Editing an antibody Fv against a DUF2642 domain-containing protein

The target is a DUF2642 domain-containing protein from Paenibacillaceae, possibly a single domain of it. The site spans strands and adjoining loops, with a hydrophobic patch, flanking arginines and many acidic side chains.

Target sequence: MLLGKSNIHGCPAPQNITLVQRLQPLVGRTVTVFQPGFPKLTRTTGKLSNVTKSSFTVGTTVVVIQTSFFIVLNERVRRTLPVEVTATAEDIGELQGVLIRVGRGFIEFVQTPGRRVPTLFPLNLFTEVTCESEEE

Starting Fv: VH: QVQLVQSGAEVKKPGASVKVSCKASGYNIELGELNWMRQAPGQGLEWMGWIHRVFEATKYADKFQGRVTFTLDTSISTAYMELSRLRSDDTAVYYCARLSFSPYGRPYWGQGTLVTVSS VL: DVVMTQSPLSLPVTLGQPASISCRSSQSLRRRSRLNRLHWYLQKPGQSPQLLIYKASNRYSGVPDRFSGSGSGTDFTLKISRVEAEDVGVYYCMQDLHAPQTFGQGTKLEIK

Computed backbone of the complex, before any changes:
């Protein structure tokens, strides 16, 4: 358990929702989970099922929540906050996007530039997360 | 340790195409971002664009739009930049680079590939 | 495109003396926060560029303490407190806030 590894700066206070609670309404929907691994990145697209406190399933693949992963939700963004996100992970480098929400132990944002698709990241994936308001 | 090793120098005629390879080690090239830059002899650096495969975020600088294509072959951890309809002012050293501006991002530039366009 | 203007373009310096390089952007490099997306590179003769300073003032790992960066908005400065022979090369500022990313024209530092 890698609690408290992320340096989070300038982000809104987390919503009182866990990763498990965020995933439950998505059960039955098709998502894509990425598991950064060595030597290979694993990519699985399938229906989300069997969400528990310790794991979830995408298609036939079981993902343990304490491992490294992120989830592309494959849905159109309906609502974002006027908050830019910069997140850094050792293997990914730096990501930028527009914030959807901060939950307990996860962040959800739409990466920019590119396709506006919501992606959910466990916070322990990142070593640093910085949020900046777009309003001036 | 991140490394980016590029293909060797090339000589091309005007109108031809060139494809520069960039083999990555020490990180997953599909997961991380990769930029392409060039530097004409005696001149400064110019950004050509970037590819970030996992997030479907590929961008070409407007100057190169329509002439440049970035691709990845993930089975051999290799990125490619292909520039078509070459002209003499495309003579430059071409770089692939991971730019990641953070203490944890592990930035690294390839060694460069000289492409000479002459008749 | 954001134009990055460096001054001076040629910088001869006596060993052990300080050096200062200016970079001005045609648009602000600060978003609504204090974060300035302006970076400094050194390209030593025959080598690829190497990152020195990121986000205006942060020294990258392994860069000597004699290098420092400052500035915000449109005006940025790289300082070398005591120039050493290994500091010879071309220094570039670069911005990545506004697409496309752009570089300054470079400042060639030489020992006189």
């Amino acid at each position: 358990m890698l609690l408290g590894k992320s340096n989070i700066h300038g982000c809104p206070a987390p919503q009182n929702i866990t990763l498990v609670q965020r995933l439950q309404p998505l059960v039955g929907r098709t998502v894509t989970v990425f598991q950064p691994g060595f030597p290979k990145l694993t990519r699985t697209t399938g229906k989300l099922s069997n969400v528990t406190k310790s794991s979830f399933t995408v298609g036939t693949t079981v993902v343990v929540i304490q491992t490294s992963f992120f989830i592309v939700l494959n849905e159109r963004v309906r609502r974002t906050l006027p908050v830019e996100v910069t997140a850094t992970a050792e293997d990914i480098g730096e990501l930028q996007g527009v914030l959807i929400r901060v939950g307990r132990g996860f962040i959800e944002f739409v990466q920019t530039p590119g396709r506006r698709v919501p992606t959910l990241f466990p916070l322990n994936l990142f070593t640093e997360v910085t949020c900046e308001s777009e309003e001036e | 340790q991140v490394q980016l090793v590029q293909s060797g120098a090339e000589v091309k005629k005007p109108g031809a195409s060139v494809k520069v390879s960039c083999k990555a080690s020490g990180y997953n090239i599909e997961l991380g971002e990769l930029n392409w830059m060039r530097q004409a002899p005696g001149q400064g650096l110019e950004w050509m664009g970037w590819i970030h495969r996992v997030f479907e975020a590929t961008k070409y600088a407007d100057k190169f739009q329509g002439r440049v294509t970035f691709t990845l072959d993930t089975s051999i951890s290799t990125a490619y930049m292909e520039l078509s309809r070459l002209r003499s002012d495309d003579t430059a050293v071409y770089y692939c680079a991971r730019l990641s501006f953070s203490p944890y991002g592990r930035p690294y530039w390839g060694q460069g590939t000289l492409v000479t366009v002459s008749s | 495109d954001v134009v990055m203007t460096q001054s001076p373009l040629s910088l001869p310096v006596t060993l052990g003396q300080p050096a200062s390089i200016s970079c001005r952007s045609s648009q602000s490099l600060r978003r609504r926060s204090r974060l300035n997306r302006l970076h400094w590179y050194l390209q030593k003769p025959g080598q690829s560029p190497q990152l020195l300073i990121y986000k205006a003032s942060n020294r990258y790992s392994g860069v000597p303490d004699r290098f420092s960066g400052s500035g915000s908005g449109t005006d940025f400065t790289l300082k070398i407190s005591r120039v050493e022979a290994e500091d010879v090369g071309v220094y570039y500022c670069m911005q990545d806030l506004h697409a496309p990313q752009t570089f300054g024209q470079g400042t060639k530092l030489e020992i006189k």

Numbering runs sequentially along each chain rather than by an antibody scheme. All structures and binding effects here are predicted, not measured. Each round edits the working design, the best so far.

1. Light-chain R31Q removes an arginine that lies against target E84 and forms a salt bridge with it. Compared with the starting design, the edit is predicted to reduce affinity sharply. The variant cannot be placed reliably on the target, so we can only infer that the charge pair helps anchor this particular arrangement of loops.

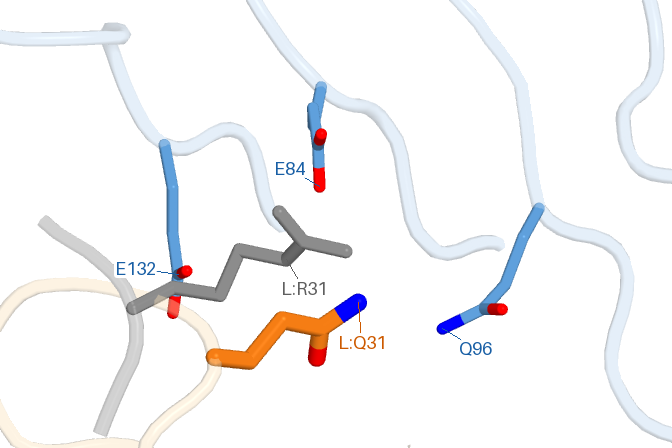
Light-chain R31Q, with the old side chain gray, the new one orange, and target E84, Q96 and E132 blue. These views use one predicted model apiece and draw its polar contacts as dashes; some don't hold up in repeat predictions, and the text doesn't count them.

2. Heavy-chain H52F and R106L come with light-chain R31S and L35I. Heavy-chain H52 grazes target I92, L95 and Q111, and R106 engages target E90 and D91; light-chain R31 and L35 meet target E84 and E132, respectively. With these edits, the binder is expected to bind far less tightly. Again no dependable pose emerges. Removing arginines from an acidic surface is a plausible cause, though no edit is isolated.

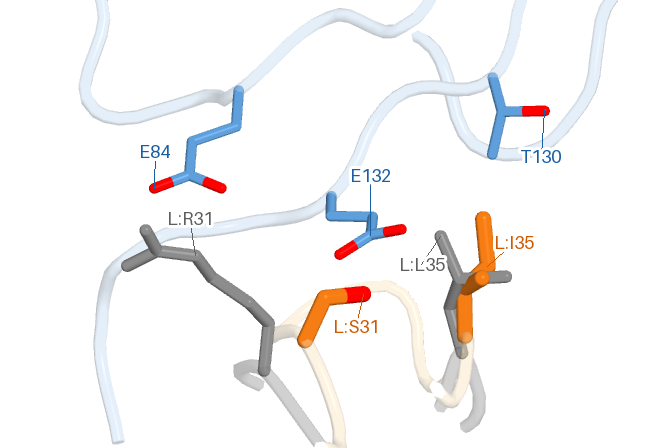
Light-chain R31S and L35I, laid onto the earlier pose, beside target E84, T130 and E132.

3. Heavy-chain E33K, H52F and Y104K join light-chain R31Q. Heavy-chain E33 and H52 skim target I92, heavy-chain Y104 rests on target T127, and light-chain R31 pairs with target E84. The set leaves the modelled hold tighter and becomes the working design. Heavy-chain F52 settles against target L95, K104 against target E90, and K33 near target E94, while light-chain Q31 meets target E132. Added positive charge and better hydrophobic packing probably suit this surface, but the credit cannot be divided. Light-chain R31Q, costly alone, is tolerated in this company.

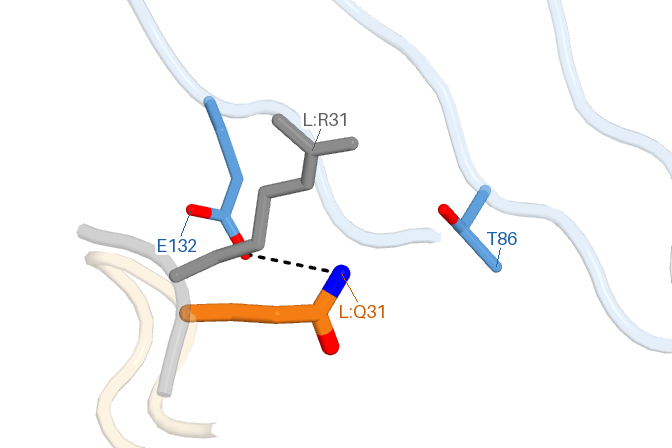
Light-chain R31Q with target T86 and E132, the old binder laid onto the new pose.

4. Heavy-chain L31H, K33G and F101H accompany light-chain Q31V. Heavy-chain L31 sits on target L41 and F70, heavy-chain K33 and F101 brush target E94, and light-chain Q31 touches target E132. The combination presumably makes the binder far inferior to the working design in predicted binding. The Fv adopts a different pose, with heavy-chain H31 hydrogen-bonded to the target E90 backbone and light-chain V31 on target V98. A polar ring may be a poor substitute for leucine on the hydrophobic patch.

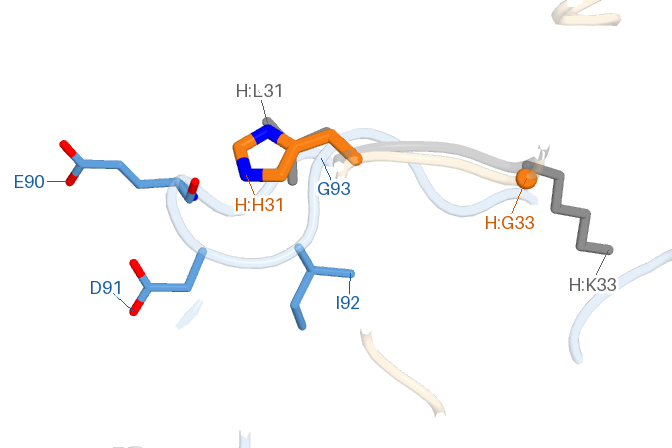
Heavy-chain L31H and K33G with target E90, D91, I92 and G93, the old binder laid onto the new pose.

5. Heavy-chain F101H alone replaces a ring that only grazes target E94. What it produces is essentially unaltered predicted binding, and it is not kept. The histidine finds no lasting contact, but there is probably little to lose here in this design.

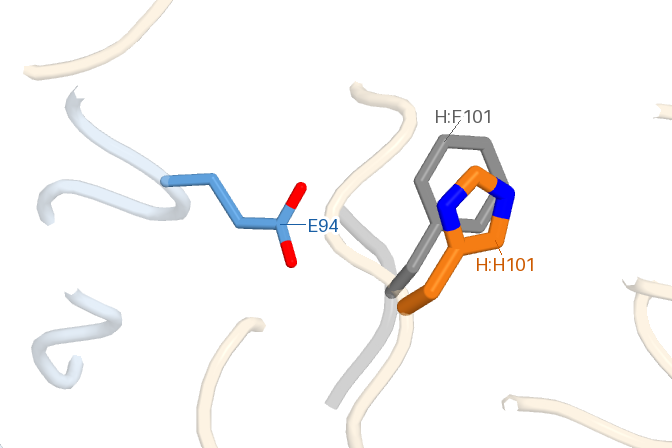
Heavy-chain F101H beside target E94.

6. Heavy-chain R106S removes a salt bridge to target D91. The edit is predicted to roughly preserve affinity, and the working design stands. Serine has no steady partner, but heavy-chain L31 reaches target D91, and heavy-chain G32 forms a backbone hydrogen bond with target I92, which may compensate.

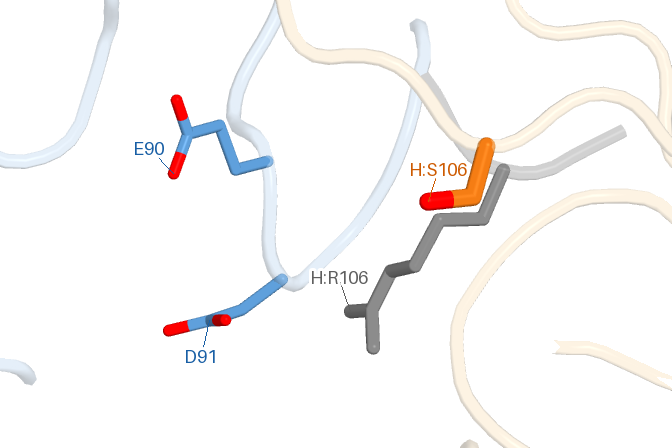
Heavy-chain R106S beside target E90 and D91.

7. Heavy-chain N28Y, V54I and R98K come with light-chain D96Y. Heavy-chain N28 skims target P39 to L41, V54 rests on target F34 and F70, and R98 hydrogen-bonds to the target E90 backbone; light-chain D96 sits near the like-charged target E94. With these edits, the binder is expected to bind less tightly. In a different pose, heavy-chain Y28 spreads over target P36, K40, L41 and I92, and I54 keeps its aromatic partners, but K98 lacks the arginine's hydrogen bond. That loss or the repositioning may outweigh the new packing.

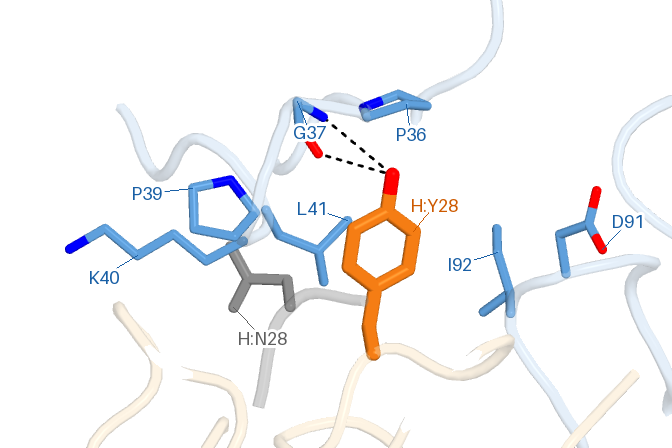
Heavy-chain N28Y among target P36, G37, K40, L41 and I92.

8. Light-chain R32K changes a residue that hydrogen-bonds along the target's tail at E132, S133 and E136. It leaves the computed hold about as it was and is not carried forward. Lysine keeps the bonds to target E132 and S133, suggesting that either long, basic side chain serves.

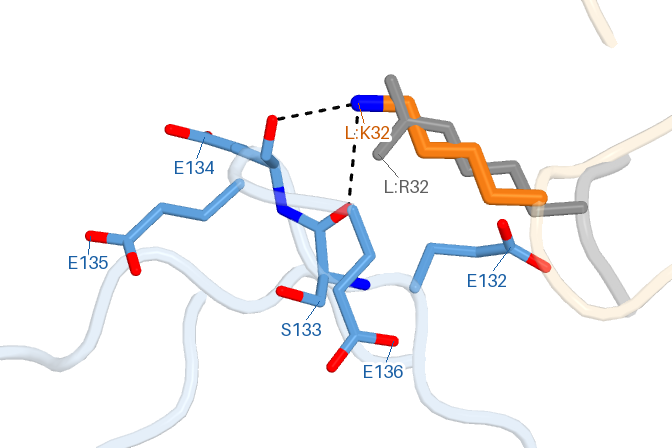
Light-chain R32K alongside target E132 through E136.

9. Heavy-chain L31I, A57Y and R106Q join light-chain Q31H. Heavy-chain L31 lies on target L41 and F70, A57 brushes target P113 and G114, and R106 pairs with target D91; light-chain Q31 meets target E132. In predicted binding, the set makes the binder far inferior to the working design. Heavy-chain I31 and Y57 both find packing, yet the pose shifts, pulling heavy-chain F55 off target F70 and F121 and breaking the backbone bond from light-chain R32 to target E132. Perhaps the bulky tyrosine or branched isoleucine levers the Fv out of place.

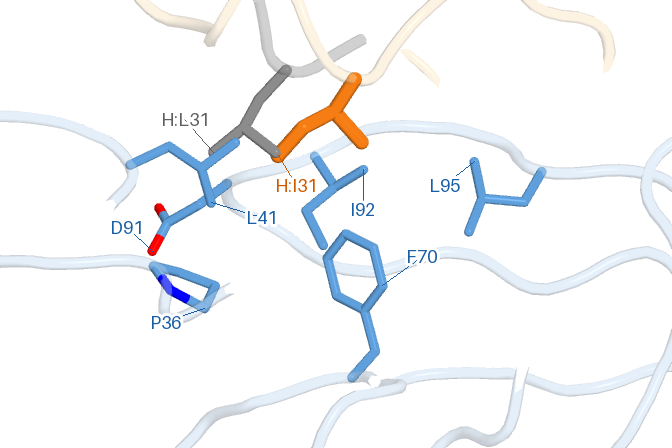
Heavy-chain L31I among target P36, L41, F70 and I92.

10. Light-chain S33N replaces a serine hydrogen-bonded to target E132. What it produces is tighter predicted binding, and this becomes the working design. The asparagine lies against target H9 and T130 and hydrogen-bonds to the latter. Elsewhere, heavy-chain F101 gains packing and a backbone hydrogen bond with target E94, while heavy-chain R106 loses its salt bridge. The longer amide seems to reach a new partner and reseat the interface.

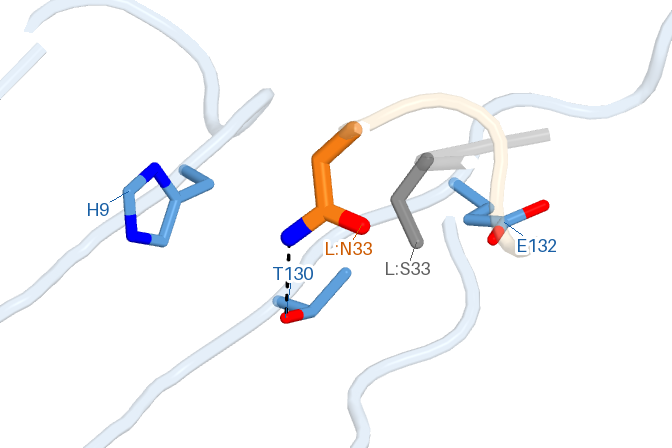
Light-chain S33N with target H9, T130 and E132.

11. Heavy-chain N28D, F101G and R106S accompany light-chain L35I. Heavy-chain N28 touches target L41, F101 engages target E94, and R106 has no regular partner; light-chain L35 rests on target E128. With these edits, the binder is expected to bind much less tightly. Heavy-chain D28 contacts target K40 and L41, but G101 merely grazes the target and light-chain I35 disengages. Lost packing at those last positions is a likelier cause than heavy-chain R106S, which is neutral in round 6.

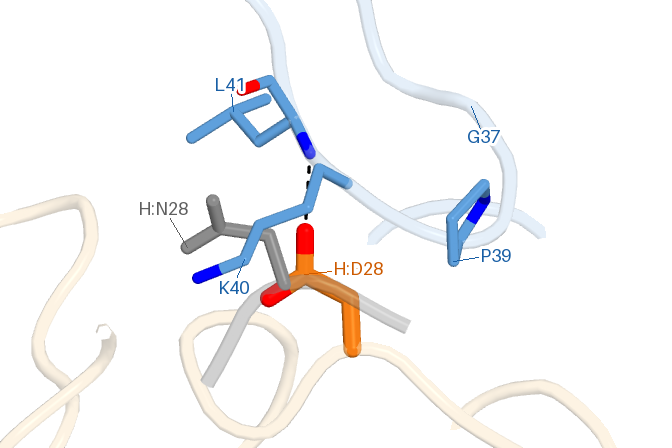
Heavy-chain N28D near target G37, P39, K40 and L41.

12. Heavy-chain F101H returns, now replacing a residue that presses on target E94 and bonds to it through its backbone. The edit leaves the modelled hold looser. Histidine again makes no lasting contact. The contrast with round 5 suggests that phenylalanine matters once the interface brings it into play.

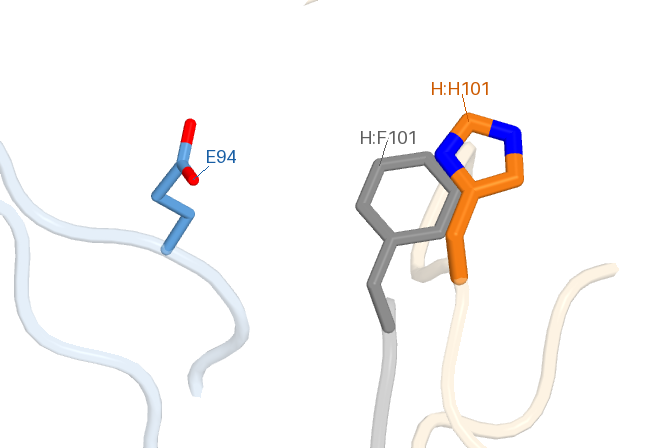
Heavy-chain F101H next to target E94.

13. Heavy-chain T58E alters a residue with no persistent target contact. It presumably makes the binder inferior to the working design in computed binding. The glutamate has no partner either, although heavy-chain L31, F52 and F55 lose packing on target F70, Q111 and T119, respectively, as other contacts form. Nothing at the edited position explains the result.

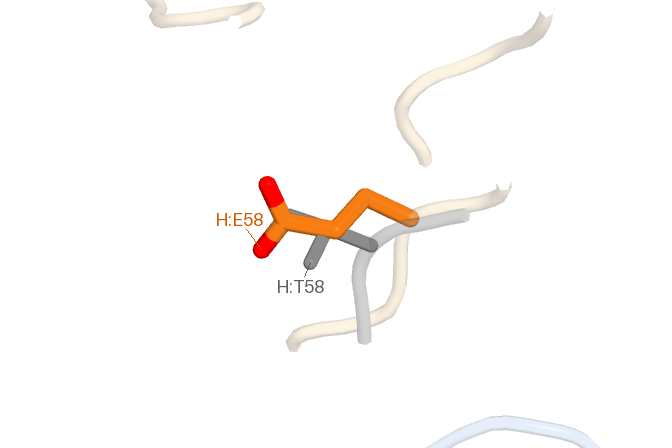
Heavy-chain T58E, with no target residue near enough to draw.

14. Light-chain H98Y also changes a residue that stays clear of the target. What it produces is practically unaltered predicted binding, and it is not kept. Tyrosine stays clear too, which probably explains the indifference.

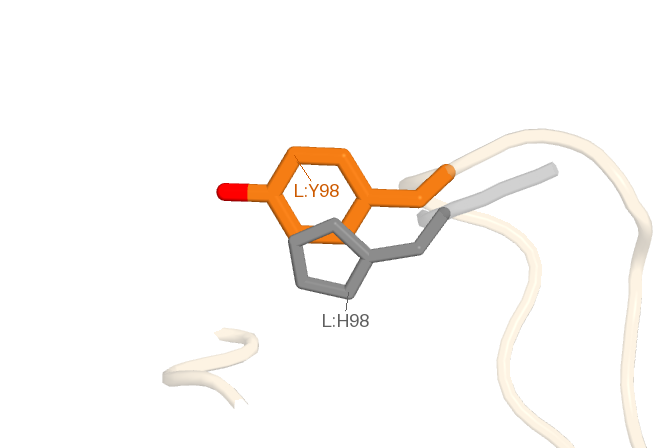
Light-chain H98Y, with no target residue near enough to draw.

15. Heavy-chain K33N, R98N, F101Q and S102N come together. K33 skims target E94 and its neighbours, R98 bonds to the target E90 backbone, F101 engages target E94, and S102 brushes target T88, E90 and T127. The set is predicted to reduce affinity greatly. None of the new amides keeps a steady contact, so the loss probably reflects surrendering positive charge and aromatic packing together.

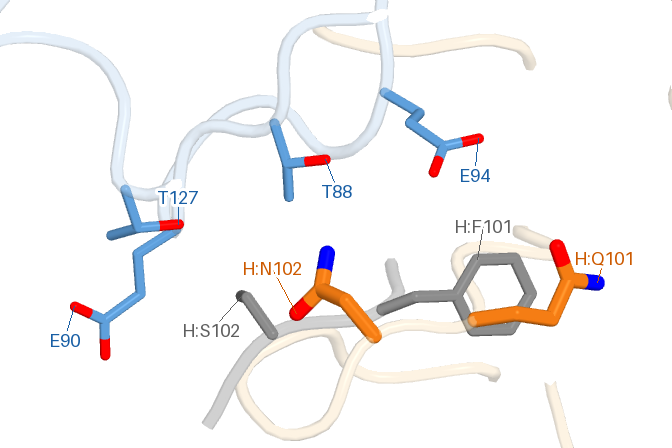
Heavy-chain F101Q and S102N with target T88, E90, E94 and T127.

The best design comes from round 10 and carries heavy-chain E33K, H52F and Y104K with light-chain R31Q and S33N. It is predicted to bind far better than the start, with a confidently modelled interface.

Final Fv: VH: QVQLVQSGAEVKKPGASVKVSCKASGYNIELGKLNWMRQAPGQGLEWMGWIFRVFEATKYADKFQGRVTFTLDTSISTAYMELSRLRSDDTAVYYCARLSFSPKGRPYWGQGTLVTVSS VL: DVVMTQSPLSLPVTLGQPASISCRSSQSLRQRNRLNRLHWYLQKPGQSPQLLIYKASNRYSGVPDRFSGSGSGTDFTLKISRVEAEDVGVYYCMQDLHAPQTFGQGTKLEIK

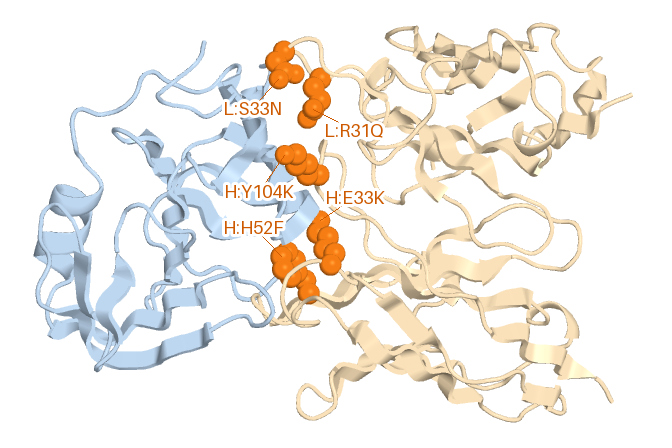
The final complex, with the target pale blue, the binder pale orange and side chains that differ from the start as orange spheres.

The predictions favor hydrophobic side chains at heavy-chain L31, F52, V54 and F55, covering the patch around target L41, F70, I92, L95 and F121. At its edges, acidic heavy-chain E30 and E56 pair with target R43 and R115. The acidic surface around target E90, E94 and E128 suits basic partners, namely heavy-chain R98 and K104 and light-chain R37 and K55, along with phenylalanine at heavy-chain 101. Near target T130 and E132, the models favor asparagine at light-chain 33 and accept arginine or lysine at light-chain 32.

Heavy-chain 106 and light-chain 98 tolerate the single edits tried. The predictions argue against glutamate at heavy-chain 58, against replacing an engaged heavy-chain F101, and against combinations that disturb heavy-chain L31 or R98, although neither of those is tested alone. Because the same edit can fare differently as the interface changes, each is best judged again in the current design.